# Heavy- and light-chain mutations against a RelE/ParE family toxin

The target is a type II toxin-antitoxin system RelE/ParE family toxin from an unclassified *Caulobacter*. The binder is an antibody Fv, numbered sequentially along each chain.

Target sequence: MSFTVSVSARAQTDVRRLDVQLSAHSPRAAARLGLLLENALDSLVEAPMRGRLVGRTAREINIPFGRSGYIIRYRVSGRRVIVTRIWHGLEDREP

Starting heavy and light chains: VH: EVQLLESGGGLVQPGGSLRLSCAASGFDLKYFRMAWVRQAPGKGLEWVSLLMVNFELGYYADSVKGRFTISRDNSKNTLFLQMNRLRVEDTAVYFCVRGNPSDPFAFELWGRGTLVTVSS VL: DIQMTQSPSTLSASVGDRVTMTCRASQTIEDDLAWYQQKPGKAPKLLIYQASNLHSGIPSRFSGSGSGTEFTLTISSLQPDDVATYYCQQSDNLITFGLGTKVEIK

Predicted structure:
């Protein structure tokens, strides 16, 4: 069973902020993070339930990267996976 | 047939702007890492910009950062490069390129290129 | 930035010769290296990716080797169709091309 993955406007804003922060210190690391995040989304096409359940339909996956990594929050609705938020593992998470 | 076709090049004065387009046919560009590579007349290849697949996140060479913006319109299957505050050193043929599925930073498909001339 | 140095800048050889050109990175790039062939007035063509993998449709006389900072493209028996400029490209930190090696026939 194949799912479609989309990235919400809020998650697009999240990733831009994270990319700007990381690029200021290491453009190489930012490019590698971008690839890791996209590979994680590709995995959700085939395994949408791999993430830890954190609400009724909300799930999270942790992406190891450096000391703290990054967190992708998504939800599954029908055959759709919708990425809703992306955070650095050490930051305060806003709803 | 799988193809990339660039357009929008031309003659522009320093400080001006151009928008390049790259029409993809035979595949959906939204599934591929897309990029722009340029070549000044008689010179080598220079990477300009890269657009990621799922995120609207562009990466840029230092020489164009802040002046150029890569984007796409999936409904038109078209990649864009908005070029602002153009300089003489931006004069080049601009190629639209698609990454290889096995190595997304190895560019297997190239357009024919579109010439941008920045001259006073 | 990672600088890519190609040598020689121009290489002349006879048909049938074994031709070797090199690409050196200013820091390790593991195997994140590609080779391209470009003929005048044409777009580049991918030959080799990940240092040593031959791209689909490329003749087996082309081969790539190396890792870390030193890389080699070899043409085992030069053909007239191989007259071109060859570029290496790293993708370990963003993307950088070398300046190219122009291959000519004597």
């Amino acid at each position: 069973m194949s799912f479609t993955v989309s990235v919400s406007a809020r998650a697009q804003t999240d990733v831009r902020r994270l990319d700007v922060q990381l690029s200021a210190h290491s453009p190489r690391a930012a490019a590698r993070l971008g690839l890791l995040l996209e590979n994680a989304l590709d995995s959700l096409v085939e395994a949408p339930m791999r993430g830890r359940l954190v609400g009724r339909t909300a799930r999270e996956i942790n992406i190891p990267f450096g000391r703290s990594g990054y967190i992708i929050r998504y939800r599954v609705s029908g055959r759709r996976v919708i990425v809703t938020r992306i955070w650095h593992g050490l930051e305060d998470r806003e709803p | 047939e799988v193809q990339l076709l660039e357009s929008g090049g031309g003659l522009v004065q320093p400080g001006g702007s151009l928008r390049l387009s790259c029409a993809a046919s035979g595949f959906d560009l939204k599934y591929f890492r897309m990029a722009w590579v340029r070549q000044a007349p008689g010179k080598g290849l220079e990477w300009v910009s890269l657009l990621m697949v799922n995120f609207e996140l562009g990466y840029y060479a230092d020489s164009v950062k802040g002046r150029f913006t890569i984007s796409r319109d999936n409904s038109k299957n078209t990649l864009f490069l908005q070029m602002n505050r153009l300089r003489v050193e931006d004069t080049a043929v601009y190629f639209c390129v698609r990454g290889n599925p096995s190595d997304p930073f190895a560019f297997e498909l190239w357009g024919r290129g579109t010439l941008v001339t920045v001259s006073s | 930035d990672i600088q890519m140095t190609q040598s020689p800048s121009t290489l002349s050889a006879s048909v049938g010769d074994r031709v070797t050109m090199t690409c050196r990175a200013s820091q390790t790039i593991e195997d994140d290296l590609a080779w391209y062939q470009q003929k005048p007035g044409k777009a580049p063509k991918l030959l080799i990716y990940q240092a040593s993998n031959l791209h689909s449709g490329i003749p087996s006389r082309f081969s790539g080797s190396g890792s870390g900072t030193e890389f080699t493209l070899t043409i085992s028996s030069l053909q007239p169709d191989d007259v071109a400029t060859y570029y290496c490209q790293q993708s370990d930190n963003l993307i950088t091309f070398g300046l190219g090696t122009k291959v000519e026939i004597k």

Nobody has measured binding here; the structures and the outcomes alike are computed predictions.

## Trial 1: heavy F55S + heavy Y59W + light D92N

Together, these three mutations are disfavored by the calculation, and the parent sequence stays as it was. In CDR-H2, heavy F55 packs against target V7, V15, L37, E38, L41 and I86, while heavy Y59 hydrogen-bonds to target D19 and packs on A31. In CDR-L3, light D92 forms salt bridges with target R28 and R32. The model does not settle on a placement for the variant, so its new contacts cannot be read. Serine is probably too small and polar to fill the greasy site of F55, but the trial cannot apportion the loss.

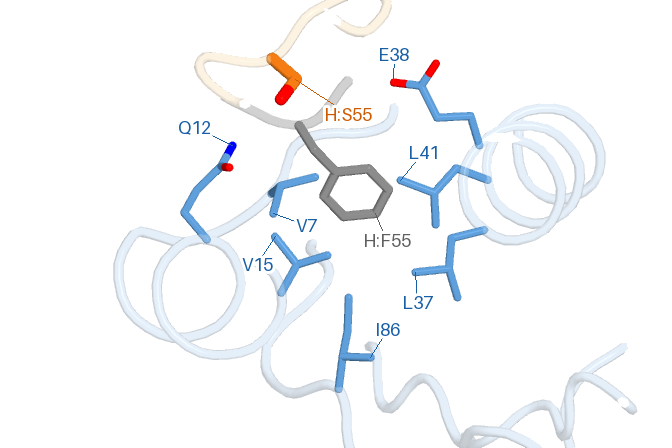
Heavy F55S laid onto the earlier design's pose, with the old side chain in gray, the new one in orange and target residues V7, Q12, V15, L37, E38, L41 and I86 in blue. Throughout, dashed lines are the polar contacts of just the one model drawn; a bond that most other predictions lack is treated as absent in the text.

## Trial 2: heavy R33G + heavy L57I

This pair ranks lower than the parent sequence and is not carried forward. Heavy R33, in CDR-H1, makes a salt bridge with target E38; heavy L57, in CDR-H2, packs on target V15, R16 and D19. Again the variant has no reliable modelled position. Glycine has no charge to offer E38, which likely hurts, though the effect of L57I alone remains unknown.

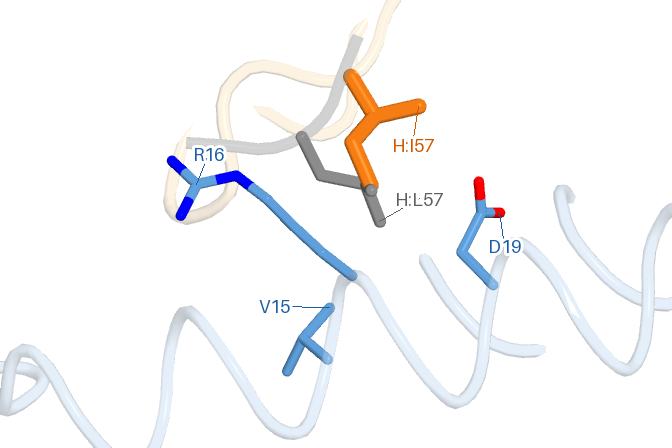
Heavy L57I beside target residues V15, R16 and D19.

## Trial 3: heavy V53K

Predicted binding is greatly improved by this single mutation, which joins the parent sequence. Heavy V53 in CDR-H2 touches the target through its backbone, hydrogen-bonded to target E38. Lysine keeps that bond and adds a salt bridge with target D42. The likely reason is charge: a positive side chain now meets an acidic residue that valine could not engage.

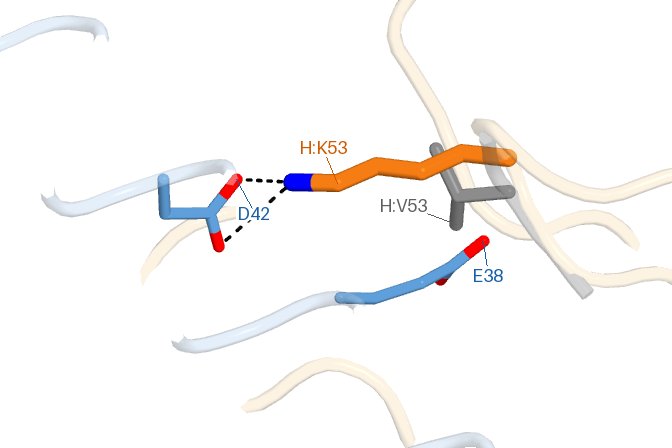
Heavy V53K beside target residues E38 and D42.

## Trial 4: heavy F55M + heavy E56D

The calculation strongly disfavors this CDR-H2 pair, so the parent sequence keeps F55 and E56. Heavy M55 still packs on target V15, L37 and E38 but loses V7, L41 and I86. Heavy D56 retains only a faint contact with target Q12, giving up E56's backbone hydrogen bond there and its salt bridge with target R16. Heavy N54 also loses its backbone bond to Q12. Aspartate's shorter side chain may explain the missing salt bridge, but the two mutations are not separated.

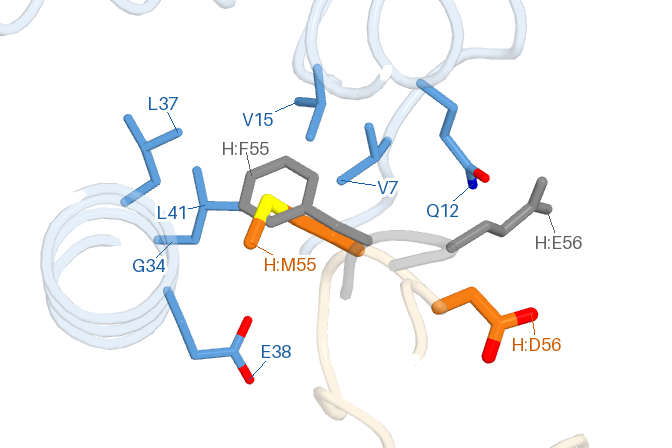
Heavy F55M and heavy E56D, with target residues V7, Q12, V15, G34, L37, E38 and L41.

## Trial 5: heavy R33N + heavy M52L

Predicted binding is sharply reduced, and neither mutation is kept. In the parent sequence, heavy R33 packs on target L35 and bridges to E38; N33 only grazes E38. Heavy L52 in CDR-H2 keeps M52's packing on target G34 and E38 but loses L35. Heavy K53 gains a salt bridge with E38, yet its backbone bond there disappears, as do the contacts of heavy E56 with target Q12. The uncharged asparagine cannot replace arginine's salt bridge, a plausible source of trouble, although M52L is not cleared by this trial.

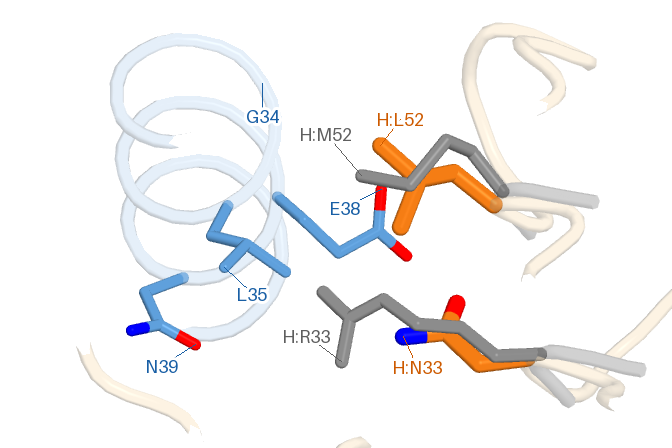
Heavy M52L and heavy R33N, with target residues G34, L35, E38 and N39.

## Trial 6: heavy M52L + light N93D

This pair ranks higher, and both mutations enter the parent sequence. Heavy L52 packs on the same target residues as M52: G34, L35 and E38. In CDR-L3, light N93 packs on target R28; D93 keeps that contact and adds salt bridges with R28 and R32. Light D1 also gains a salt bridge with R28, and heavy R33 a hydrogen bond to target N39. The added negative charge suits this arginine pair and may account for the gain, but the share due to M52L is unresolved.

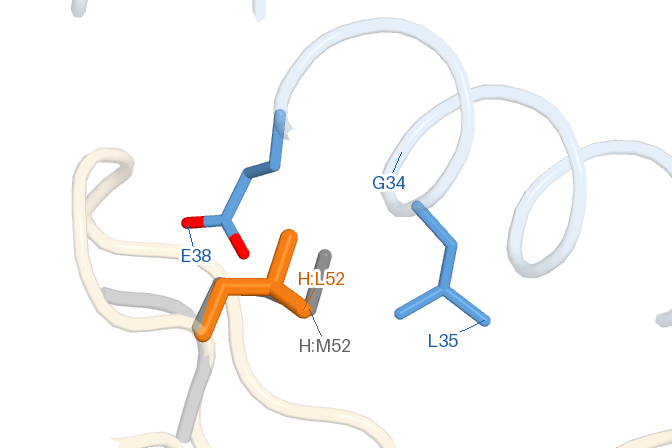
Heavy M52L beside target residues G34, L35 and E38.

## Trial 7: heavy L52Q

The calculation disfavors glutamine here, and L52 remains. Q52 still packs on target E38 but no longer on G34 or L35. Heavy R33 loses its salt bridge with E38, while heavy N54 gains a hydrogen bond to that residue. A polar side chain probably makes a poorer partner for L35 than leucine does.

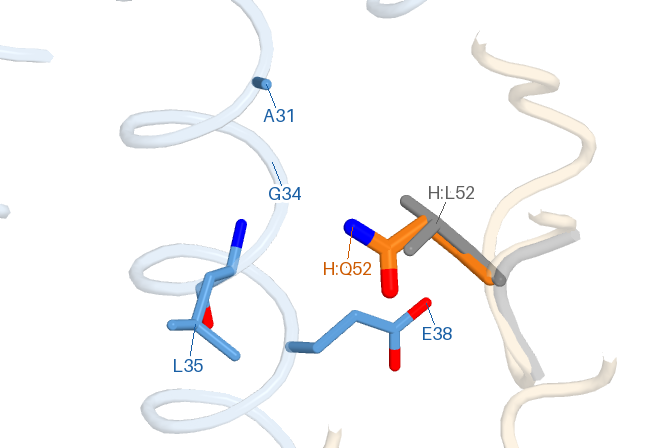
Heavy L52Q beside target residues A31, G34, L35 and E38.

## Trial 8: heavy L52A

Alanine ranks far lower than the parent sequence's leucine and is dropped. Like glutamine, A52 packs on target E38 alone, without L52's contacts to G34 and L35. Here the side chain is nonpolar but small, so lost bulk is the likely problem.

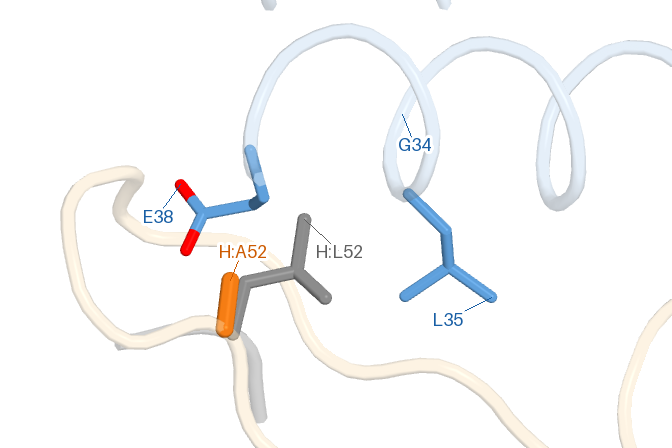
Heavy L52A beside target residues G34, L35 and E38.

## Trial 9: heavy R33N + heavy P101R + heavy F105L

Predicted binding falls a long way with this trio, and the parent sequence is unchanged. Heavy N33 has no lasting target contact, whereas R33 packs on target L35, bridges to E38 and hydrogen-bonds to N39. In CDR-H3, position 101 makes no steady contact as either proline or arginine, and L105 still packs on L35 as F105 does. Heavy E56 again loses its contacts with target Q12. The missing arginine charge is the clearest deficit, but the contacts do not rule out a cost from the other mutations.

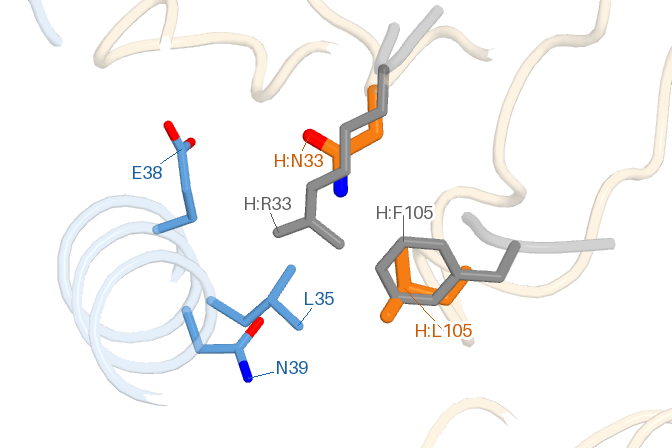
Heavy R33N and heavy F105L, with target residues L35, E38 and N39.

## Trial 10: heavy F55E + light D93S

This combination is heavily disfavored, leaving F55 and D93 in place. The whole modelled pose shifts. Heavy E55 has no steady contact where F55 packed on target V7, V15, L37, E38, L41 and I86, and light S93 scarcely meets target R28, without D93's salt bridges. Heavy N54 and E56 lose their backbone bonds to target Q12. Putting a charged side chain into a largely greasy site is a likely fault, although removing D93's charge could contribute.

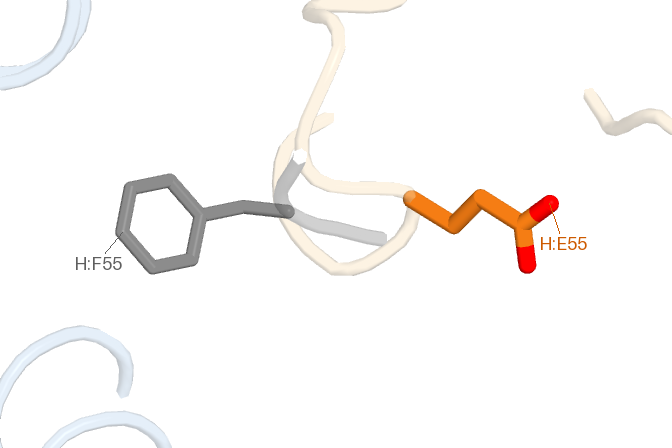
Heavy F55E with the old binder laid onto the new pose, where no target residue is close enough to be drawn.

## Trial 11: heavy R33N + heavy N54L

The pair ranks far lower, so R33 and N54 stay. Heavy N33 manages a hydrogen bond to target E38, but R33's salt bridge and its contacts with L35 and N39 are gone. Heavy L54 in CDR-H2 preserves N54's listed contacts: backbone bonds to target Q12 and E38, and packing on E38 and L41. Heavy E56 loses its salt bridge with R16 and its contacts with Q12. A hydrogen bond is probably a weak substitute for arginine's charge pairing; the effect of N54L remains open.

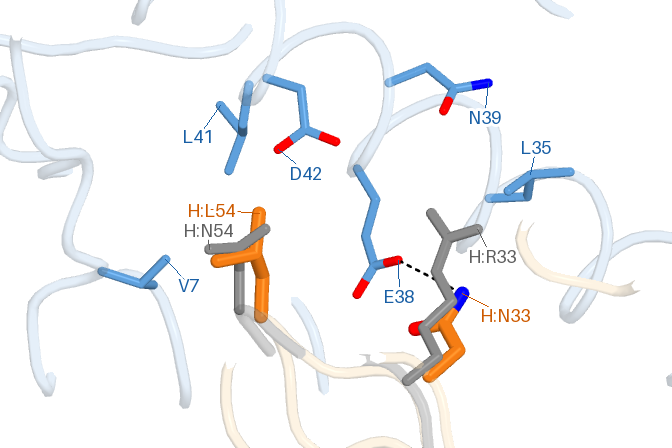
Heavy N54L and heavy R33N, with target residues V7, L35, E38, N39, L41 and D42.

## Trial 12: heavy Y59A

Predicted binding is reduced by this lone mutation, and Y59 is retained. In the parent sequence, the CDR-H2 tyrosine packs on target A31; alanine hardly reaches it. Loss of the large aromatic side chain is the simplest explanation.

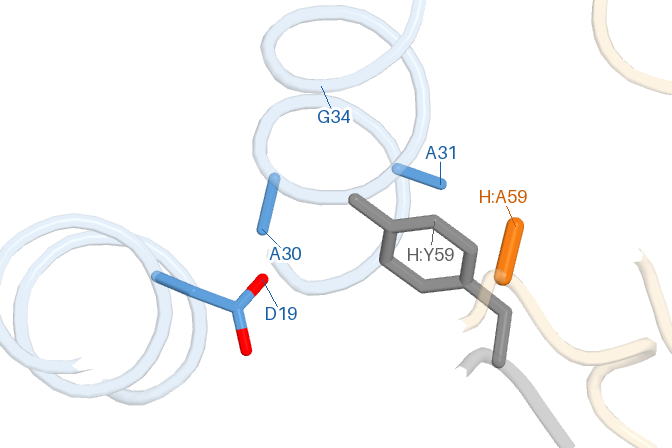
Heavy Y59A beside target residues D19, A30, A31 and G34.

## Trial 13: heavy L52N + heavy N54M

The calculation strongly disfavors this pair, and the parent sequence stands. Heavy N52 packs only on target E38, losing G34 and L35. Heavy M54 keeps the backbone bonds to target Q12 and E38 and packs on L41 and D42, but heavy E56 loses its salt bridge with R16. Asparagine's polarity likely suits the L35 contact poorly, as glutamine's may; the part played by M54 is not isolated.

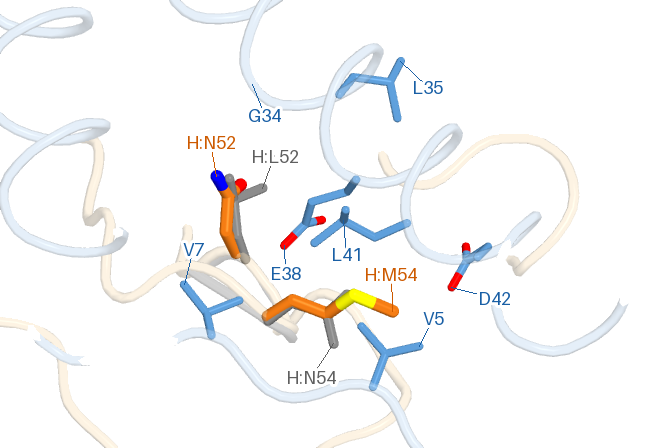
Heavy N54M and heavy L52N, with target residues V5, V7, G34, L35, E38, L41 and D42.

## Trial 14: heavy K53P + heavy N54L + heavy E56G

These three CDR-H2 mutations rank far below the parent sequence, and none is kept. Heavy P53 barely meets target E38, losing K53's backbone bond there and its salt bridge with D42. L54 again preserves N54's contacts. Heavy G56 has only weak contact with target R16 and E38, without E56's salt bridge or its bond to Q12. Heavy R33 switches its salt bridge from E38 to D42. Removing two charged side chains probably costs binding, though the individual contributions cannot be assigned.

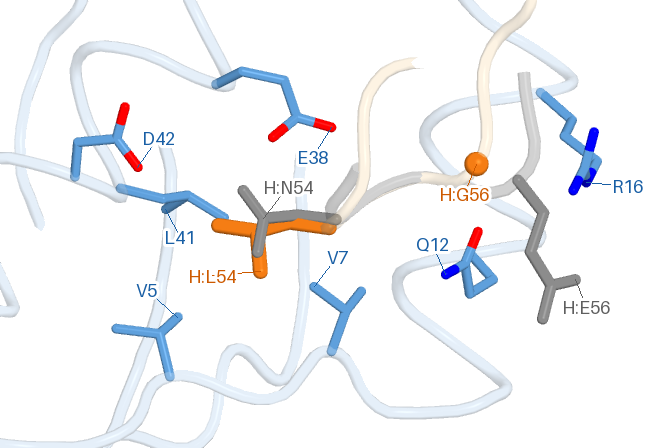
Heavy N54L and heavy E56G, with target residues V5, V7, Q12, R16, E38, L41 and D42.

## Trial 15: heavy L52I

Isoleucine is disfavored by the calculation, so leucine remains at this position. I52 keeps packing on target G34 and E38 but loses L35. Heavy R33 loses its hydrogen bond to target N39, and heavy N54 its contacts with E38; heavy Y59 gains a bond to the backbone of A30. Since both side chains are nonpolar and equal in size, leucine's different shape may matter.

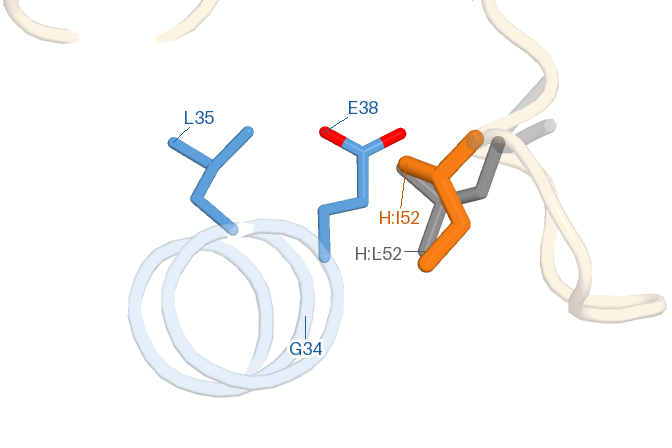
Heavy L52I beside target residues G34, L35 and E38.

## Trial 16: heavy R33S + heavy L52H + light L94F

Predicted binding is much reduced, and all three mutations are set aside. The parent sequence has heavy R33 bridging to target E38, heavy L52 packing on G34, L35 and E38, and light L94 in CDR-L3 packing on A31. The variant's placement is too uncertain to show what replaces them. Serine's lack of charge at position 33 is a likely handicap; L94F cannot be judged separately.

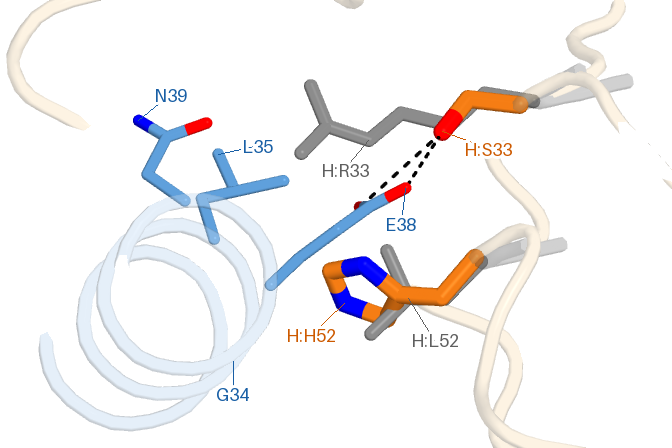
Heavy L52H and heavy R33S, with target residues G34, L35, E38 and N39.

## Trial 17: heavy N54L + heavy F55L + heavy F105L

This trio is favored by the calculation and becomes part of the parent sequence. Heavy L54 keeps its backbone bonds to target Q12 and E38 while packing on V5, L41 and D42. Heavy L55 retains most of F55's packing, losing I86, and has a backbone bond to E38. Heavy L105 still packs on L35, and heavy R33 adds a salt bridge with D42. Leucine's nonpolar side chain at position 54 may help through V5 and L41, but no single mutation can claim the gain.

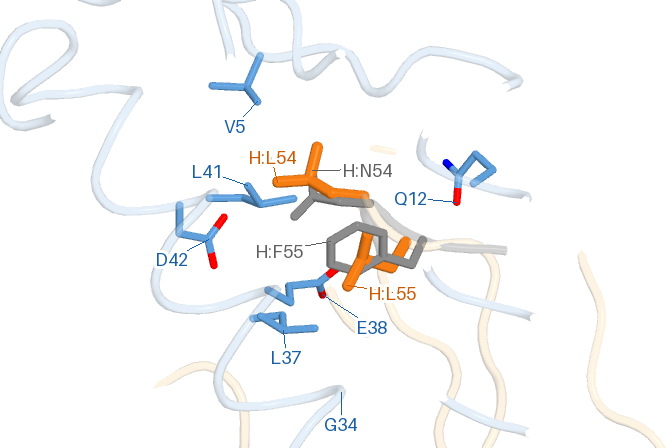
Heavy F55L and heavy N54L, with target residues V5, Q12, G34, L37, E38, L41 and D42.

## The overall best design

The best design is the sequence from trial 17, ranked far higher than the start. It carries heavy M52L, V53K, N54L, F55L and F105L, plus light N93D.

Final heavy and light chains: VH: EVQLLESGGGLVQPGGSLRLSCAASGFDLKYFRMAWVRQAPGKGLEWVSLLLKLLELGYYADSVKGRFTISRDNSKNTLFLQMNRLRVEDTAVYFCVRGNPSDPLAFELWGRGTLVTVSS VL: DIQMTQSPSTLSASVGDRVTMTCRASQTIEDDLAWYQQKPGKAPKLLIYQASNLHSGIPSRFSGSGSGTEFTLTISSLQPDDVATYYCQQSDDLITFGLGTKVEIK

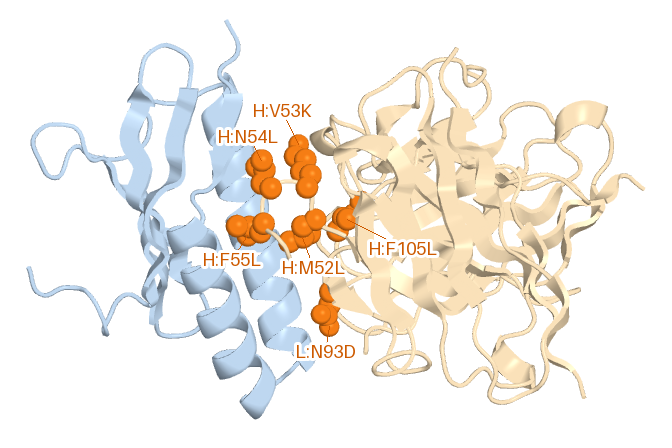
The whole final complex, with the target in pale blue, the binder in pale orange and the side chains that differ from the start as orange spheres.

## What this target wants from a binder

The predictions favor a heavy chain that pairs positive charge with target E38 and D42. Lysine at heavy 53 has the clearest support, because V53K was tested alone. Arginine at heavy 33 is also worth keeping: every trial replacing it with glycine, asparagine or serine ranks lower, though always alongside other mutations.

Heavy 52 favors a nonpolar side chain that reaches target L35. Leucine outranks glutamine, alanine and isoleucine in single-mutation trials; methionine is workable, and its comparison with leucine is unresolved. Heavy 55 needs a large nonpolar side chain for the patch around V7, V15, L37 and L41. Phenylalanine and leucine both appear in favored designs, while serine, methionine and glutamate appear only in disfavored combinations. Leucine is compatible with heavy 54 and 105, but its separate benefit at either is unproven.

Keep glutamate at heavy 56 to face target R16, and tyrosine at heavy 59 to cover A31; only the latter has single-mutation support. Leucine at heavy 57 is a sensible default, not a proven requirement. On the light chain, aspartate at 93 suits target R28 and R32, with the caveat that its trials always included a heavy-chain change. Avoid giving up these charge pairings, or placing small or charged side chains in the greasy site at heavy 55.